# Side-chain chemistry of a minibinder against a BrnT family toxin

This site on a BrnT family toxin from Mycobacteriaceae posed a mixed chemical problem. Its strands displayed aromatic and aliphatic side chains, while nearby loops carried serines and charged residues, so a binder had to cover nonpolar surface while accommodating groups that normally interact with water. All structures and binding effects described here were computed, not measured.

Target sequence: MAMIWDTDRDEHLARHGVTIAQAEEALADPDRVVFIPDYKSKSGRSIRTIGFSSSFGDVLAVFTVQFEGDVYGLTAFRADKRDRGHYIEGGY

Starting minibinder, 72 residues: MTDQEWAELNEALVRELVKEQGITPVEAYEKSEALIETAKERGLDRKGIKAAIYMEFGFPHLTEEEERILNQ

This is the structural model for those sequences.
Amino acid sequence: MAMIWDTDRDEHLARHGVTIAQAEEALADPDRVVFIPDYKSKSGRSIRTIGFSSSFGDVLAVFTVQFEGDVYGLTAFRADKRDRGHYIEGGY
Amino acid sequence: MTDQEWAELNEALVRELVKEQGITPVEAYEKSEALIETAKERGLDRKGIKAAIYMEFGFPHLTEEEERILNQ
């Protein structure tokens, strides 16, 4: 399973003050909390991962979608109060 | 329609968009989300959205009931 970021994702994440490297740190956090599907997903396809990024210095929410065995990065931004709560509690 | 059936429909839509339009999976996902939003704004439920997607993209799996719904 490979992690893939389209060429426009750098600019997309930058709107939220996040780099791809920071999103990948959060995805690799051993204490991350994962929602499959993302509880706000309208299509039922996106995945929400809540994890700490050391270079960002805070907890991020990172959004991905699976396609044909690969994982594609959608967006990422600083975790809100709800998602920070999930990270502290270990997820539900 | 179950949440799993809904997710499977949307996976099929993304796959069809990638195949037919030659776009990336992220681009197809974003288009599929926009299509769903437009359909919900028109008042369609999940069953109605399924039928509309199948008619637009010619999926081979429309049942007789789904075709009837689209023709109402």

Each mutant was made from the template, meaning the best design up to that point, and compared with it. Residues belong to the binder unless identified as the target's.

## V26->L/E27->H

The V26->L/E27->H mutant scored far below the template and could not be placed reliably on the target. In helix 2, V26 had nestled against target D6, Y72 and L74, whereas E27 had no consistent partner. Leucine may have crowded this spot, but neither change was tested alone.

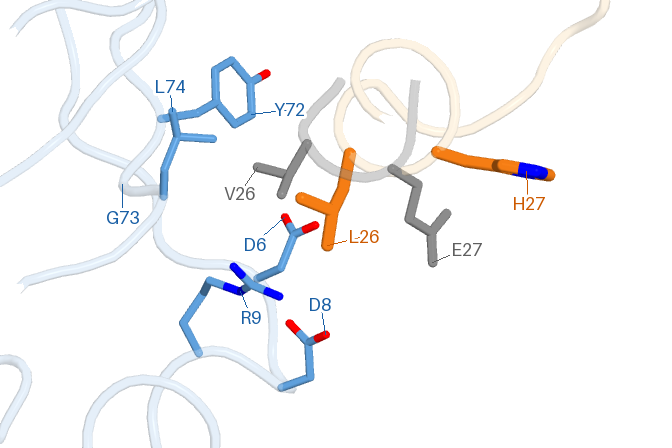
V26->L/E27->H is overlaid on the template's pose near target D6, R9, Y72 and L74, with old side chains gray, new ones orange and target residues blue. In every panel, a dashed line is a polar contact in that particular model; some don't hold up in repeat predictions, and the text doesn't count them.

## W6->N/N10->W

With W6->N/N10->W, predicted binding was much weaker and the binding mode uncertain. From helix 1, W6 and N10 had hydrogen-bonded to the backbone of target K42 and S43, respectively. Swapping a large indole with a small amide probably spoiled the fit to that loop.

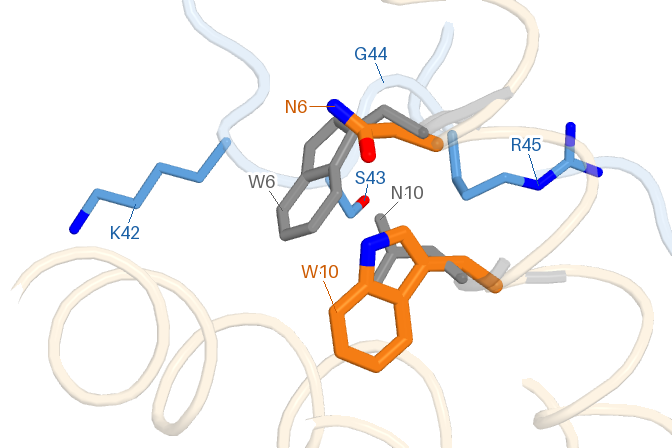
W6->N/N10->W is shown beside target K42, S43, G44 and R45.

## V26->H/E33->R

V26->H/E33->R was expected to reduce affinity greatly, and no dependable complex emerged. Histidine brought a polar ring to where valine had touched target Y72 and L74. Farther along helix 2, arginine reversed the charge of a glutamate that had hydrogen-bonded to target S43. Either change could have been responsible.

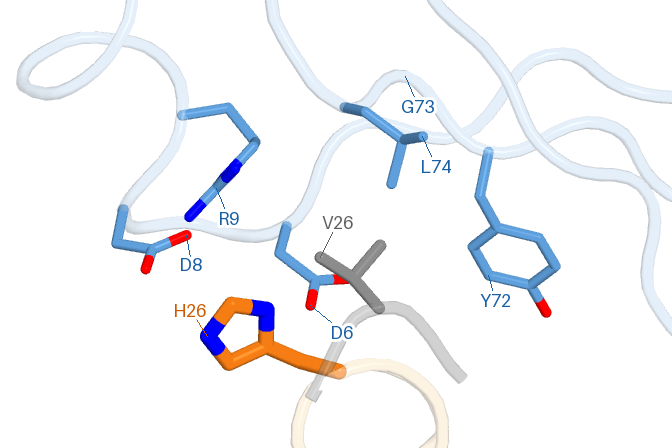
V26->H is overlaid on the template's pose near target D6, R9, Y72 and L74.

## Y29->R/I36->M

The predicted effect of Y29->R/I36->M was strongly negative, leaving the binder's position in doubt. In helix 2, Y29 had rested against target R45, S46 and L74, and I36 against target S43. A new positive charge near target R45 may have been repelled, although methionine could also have contributed.

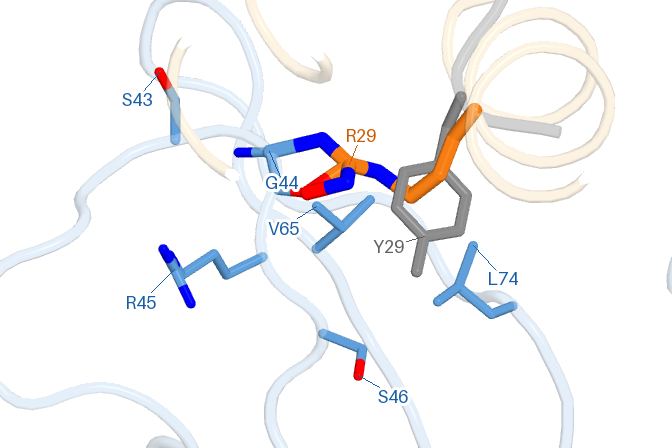
Y29->R appears with target R45, S46, V65 and L74.

## Y29->D/E37->Y

Y29->D/E37->Y scored far below the template, with no trustworthy placement. Aspartate replaced the ring beside target L74 with a short, charged group, and tyrosine could not keep the salt bridge from E37 in helix 2 to target K42. The effects of these losses could not be separated.

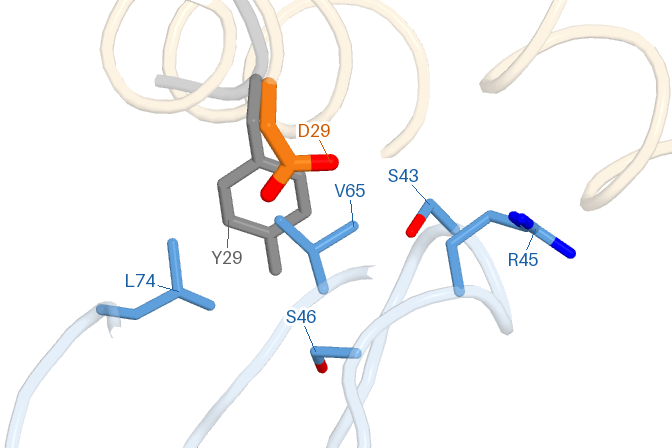
Y29->D is shown among target R45, S46, V65 and L74.

## E11->D/Y29->F

The modelled interface improved with E11->D/Y29->F, and this mutant became the template. In helix 1, E11 had simply touched target R45, whereas the shorter D11 also formed a salt bridge with it. F29, lacking tyrosine's hydroxyl, stayed against target R45 and L74 but traded polar S46 for nonpolar V65.

Nearby, A7 gained a backbone hydrogen bond with target S43, and N10 switched its hydrogen bond to target R45, while the W6 hydrogen bond and E37 salt bridge to target K42 disappeared. Better charge pairing and a better nonpolar match were both plausible causes, and neither was isolated.

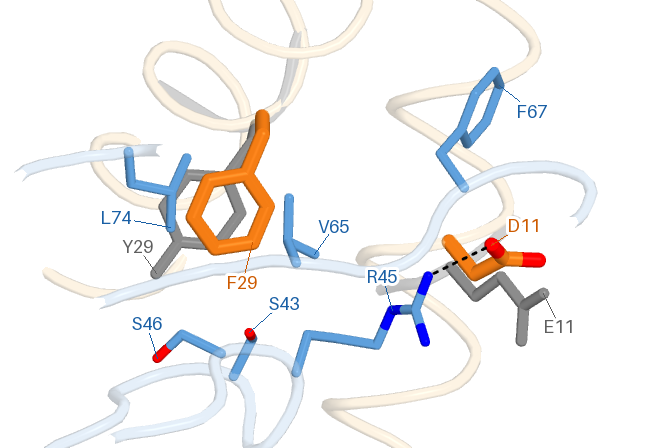
E11->D/Y29->F is shown with target R45, S46, V65 and L74.

## E33->L

E33->L left predicted binding essentially unchanged and was not kept. Glutamate's hydrogen bonds to target S43 gave way to leucine lying against target K42 and S43, and the A7 and N10 hydrogen bonds also vanished. Nonpolar contact, with no charge to strip of water, may have offset those losses.

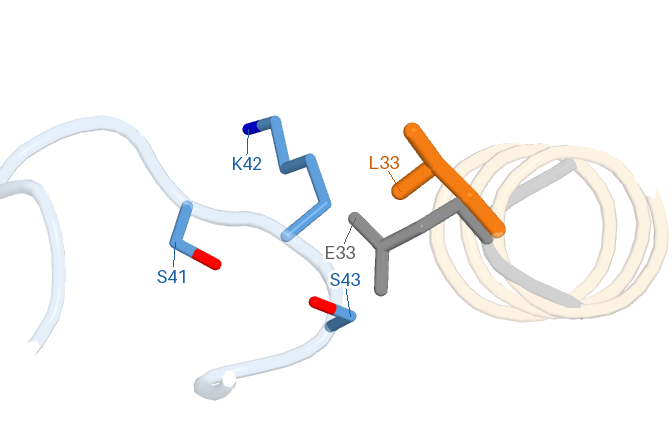
E33->L appears beside target S41, K42 and S43.

## T24->H

Predicted binding was weaker with T24->H. In the loop between helices 1 and 2, threonine had hydrogen-bonded to target D6. Histidine touched target D6 and Y72 without that bond, and the A7 and N10 hydrogen bonds were lost too. A new salt bridge from K19 to target E68 apparently did not compensate.

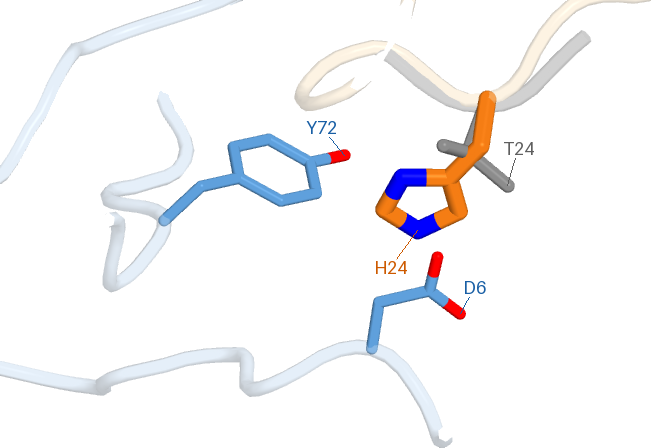
T24->H is shown next to target D6 and Y72.

## F29->I/E37->R

F29->I/E37->R had a large negative predicted effect, and the complex became uncertain. Branched isoleucine may have failed to span target R45, V65 and L74 as the flat ring had. Arginine also put a positive charge where E37 had touched target K42, offering another possible cause.

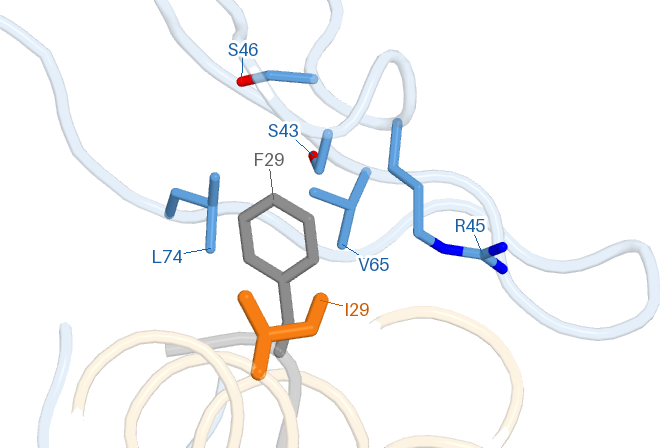
F29->I appears among target R45, V65 and L74.

## D11->Y/V18->W

The mutant carrying D11->Y/V18->W scored far below the template and lacked a reliable binding mode. Tyrosine removed the charge that had paired with target R45, while tryptophan added bulk where V18, in helix 1, had met target F67. Lost attraction, crowding or both could have accounted for the result.

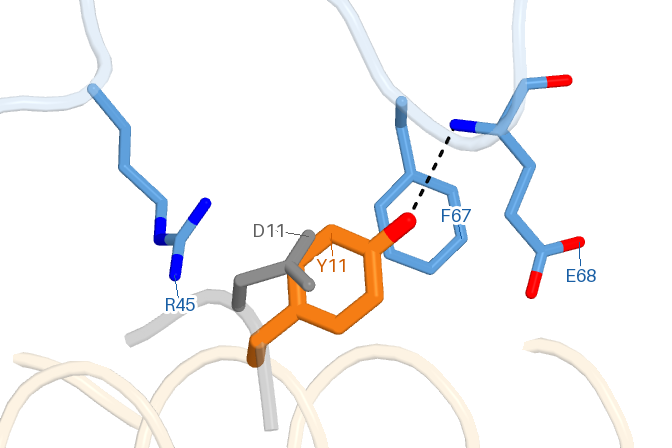
D11->Y is shown with target R45, F67 and E68.

## N10->H

N10->H scored about level with the template, which was retained. Like asparagine, histidine lay against target S43 and R45, but it made no hydrogen bond to the arginine, and A7 lost its contacts with both residues. Those interactions therefore seemed dispensable with this polar replacement.

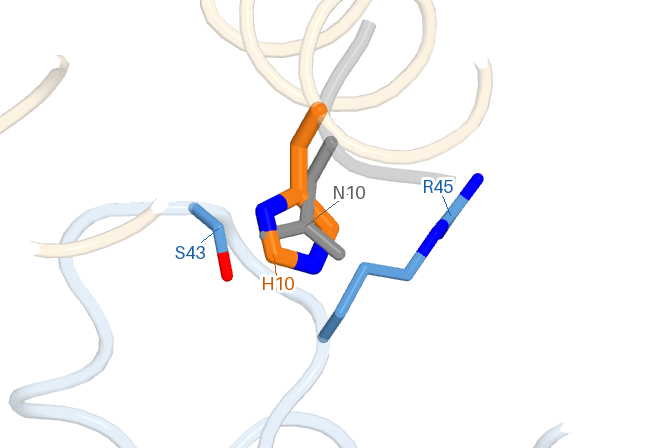
N10->H appears beside target S43 and R45.

## N10->L/T24->F

A large drop in affinity was expected from N10->L/T24->F, whose placement was unreliable. N10 had hydrogen-bonded to target R45, and T24 to target D6. Both replacements offered only hydrocarbon to charged partners, a likely mismatch that could not be assigned to either change alone.

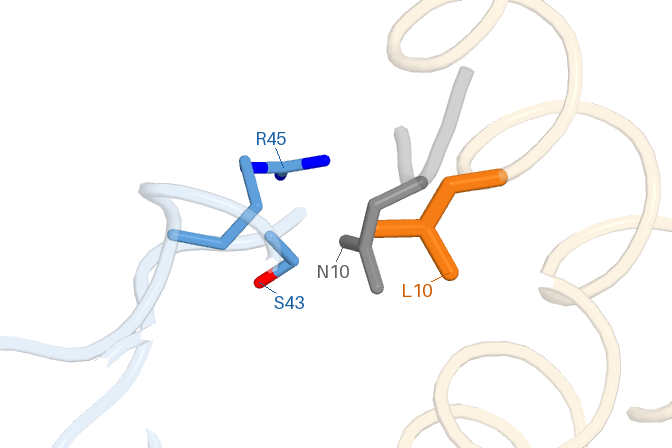
N10->L is shown near target S43 and R45.

## N10->I

The modelled interface deteriorated sharply with N10->I. Isoleucine still touched target S43 and R45, but the hydrogen bond to the arginine and the A7 contacts were gone. Histidine had tolerated those same losses, so they did not explain the drop. A nonpolar side chain branching close to the backbone perhaps suited this polar loop poorly.

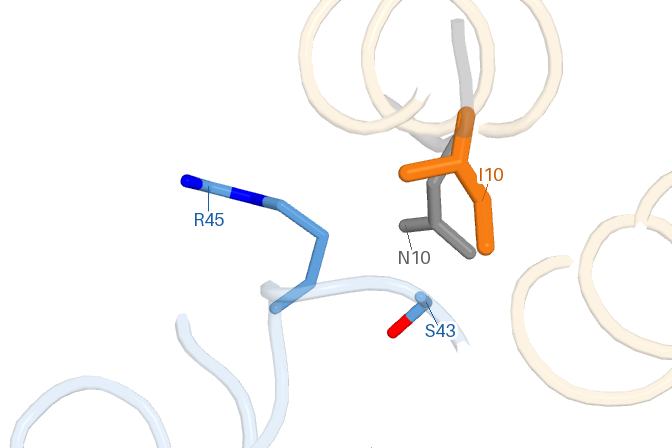
N10->I appears with target S43 and R45.

## V14->W

V14->W made predicted binding much weaker. Valine in helix 1 had touched only target F67, while tryptophan also reached target R45 and V65. However, A7 lost its contact with that arginine, and the A7 and N10 hydrogen bonds broke. The rigid ring may have gained surface by displacing its neighbors.

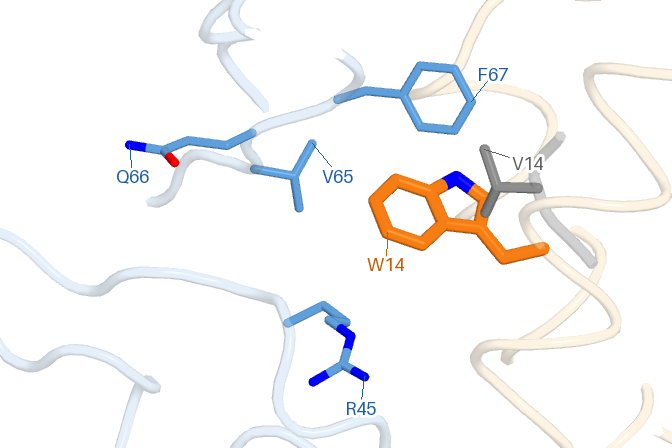
V14->W is shown among target R45, V65, Q66 and F67.

## I36->V

I36->V scored far below the template. Isoleucine had reached target K42 and S43, whereas valine, one carbon smaller, met only the serine. Reach toward the lysine may have mattered, although so small a difference in contacts did not fully explain so large an effect.

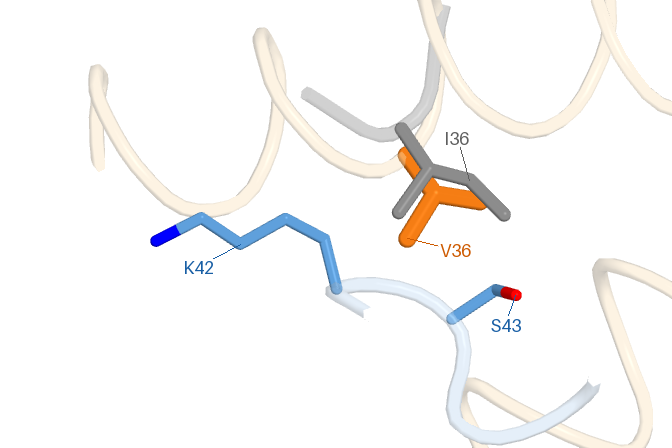
I36->V appears beside target K42 and S43.

## V14->M

V14->M was expected to enhance affinity and was carried into the template. Methionine kept valine's contact with target F67. Elsewhere, V26 reached target R9, and E33 gained a hydrogen bond to target S41 and contact with target K42, while F29 left target R45. A flexible, unbranched chain may have let the helices settle in a way that valine and tryptophan did not.

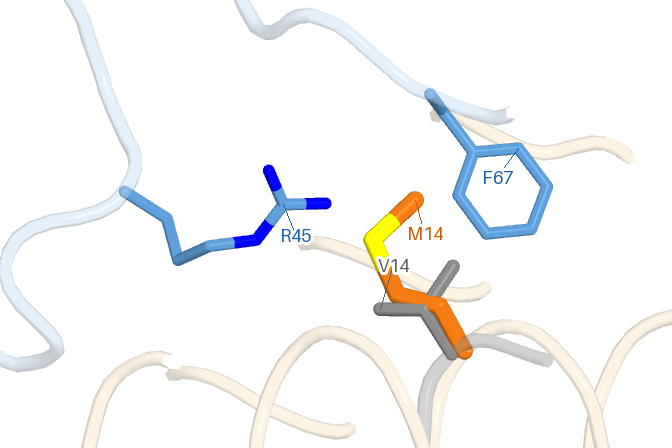
V14->M is shown with target R45 and F67.

## N10->R/V18->W

For N10->R/V18->W, the predicted effect was strongly negative and the binder's position unresolved. Arginine replaced a hydrogen-bonding partner of target R45 with a like charge, and tryptophan again enlarged the residue beside target F67. Both mutants containing W18 fared badly, but each carried another potentially harmful change.

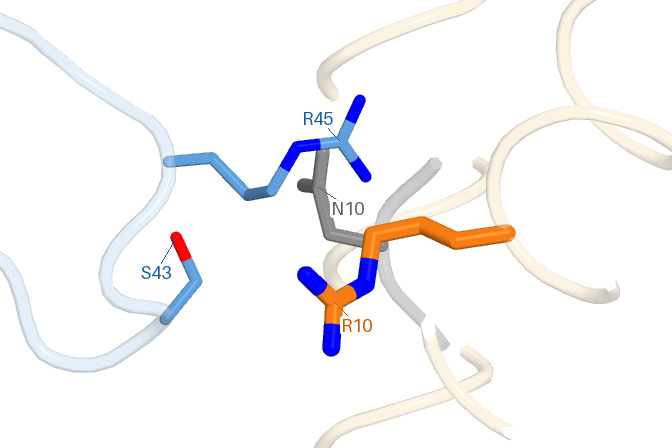
N10->R appears near target S43 and R45.

## E33->D

With E33->D, the modelled interface deteriorated greatly. In this template, glutamate had hydrogen-bonded to target S41 and S43 and to the backbone of target K42 and S43. Aspartate kept only a bond to target S43, and W6 and A7 lost their contacts with the loop. Since leucine had been tolerated in the previous template, the cost may have come from holding a charge at the interface without enough reach to satisfy it.

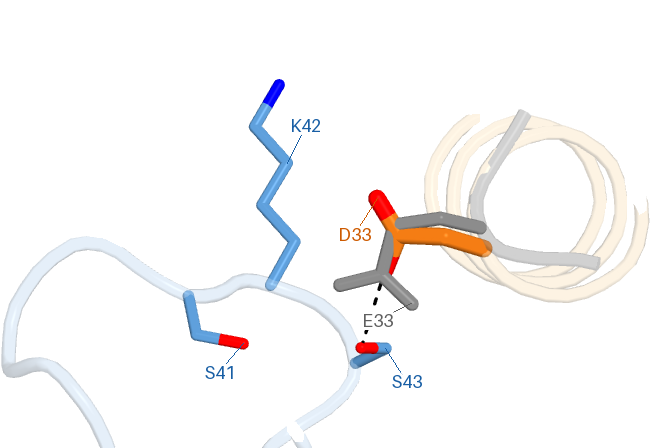
E33->D is shown beside target S41, K42 and S43.

## The final design: E11->D/V14->M/Y29->F

The best design combined E11->D/V14->M/Y29->F. It scored far above the starting minibinder, and its interface was modelled with confidence.

Final sequence: MTDQEWAELNDALMRELVKEQGITPVEAFEKSEALIETAKERGLDRKGIKAAIYMEFGFPHLTEEEERILNQ

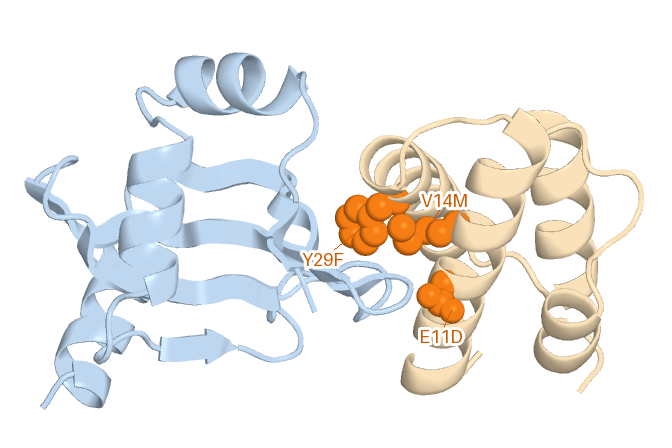
The whole final complex is shown with the target pale blue, the binder pale orange and the side chains changed by E11->D/V14->M/Y29->F as orange spheres.

## What this target wanted from a binder

Over the target's strands, the predictions favored nonpolar side chains of suitable shape: flexible M14 and compact V18 against target F67, P25 and V26 against target Y72, and aromatic F29 against target V65 and L74.

Around that patch, they favored well-placed polar partners. D11 paired with target R45, although it was only tested together with F29. Position 10 accepted asparagine or histidine, T24 hydrogen-bonded to target D6, and E30, which was never varied, paired with target R9. The target's S41 to S43 loop suited glutamate at binder position 33, with leucine tolerated, and isoleucine at 36.

Single changes argued against isoleucine at 10, tryptophan at 14, histidine at 24, and shortening E33 to aspartate or I36 to valine. Paired changes argued less directly against enlarging V18 or V26, removing the ring at 29, and placing arginine near target K42 or R45. Overall, the predictions favored matching length, shape and polarity over simply touching more of the target.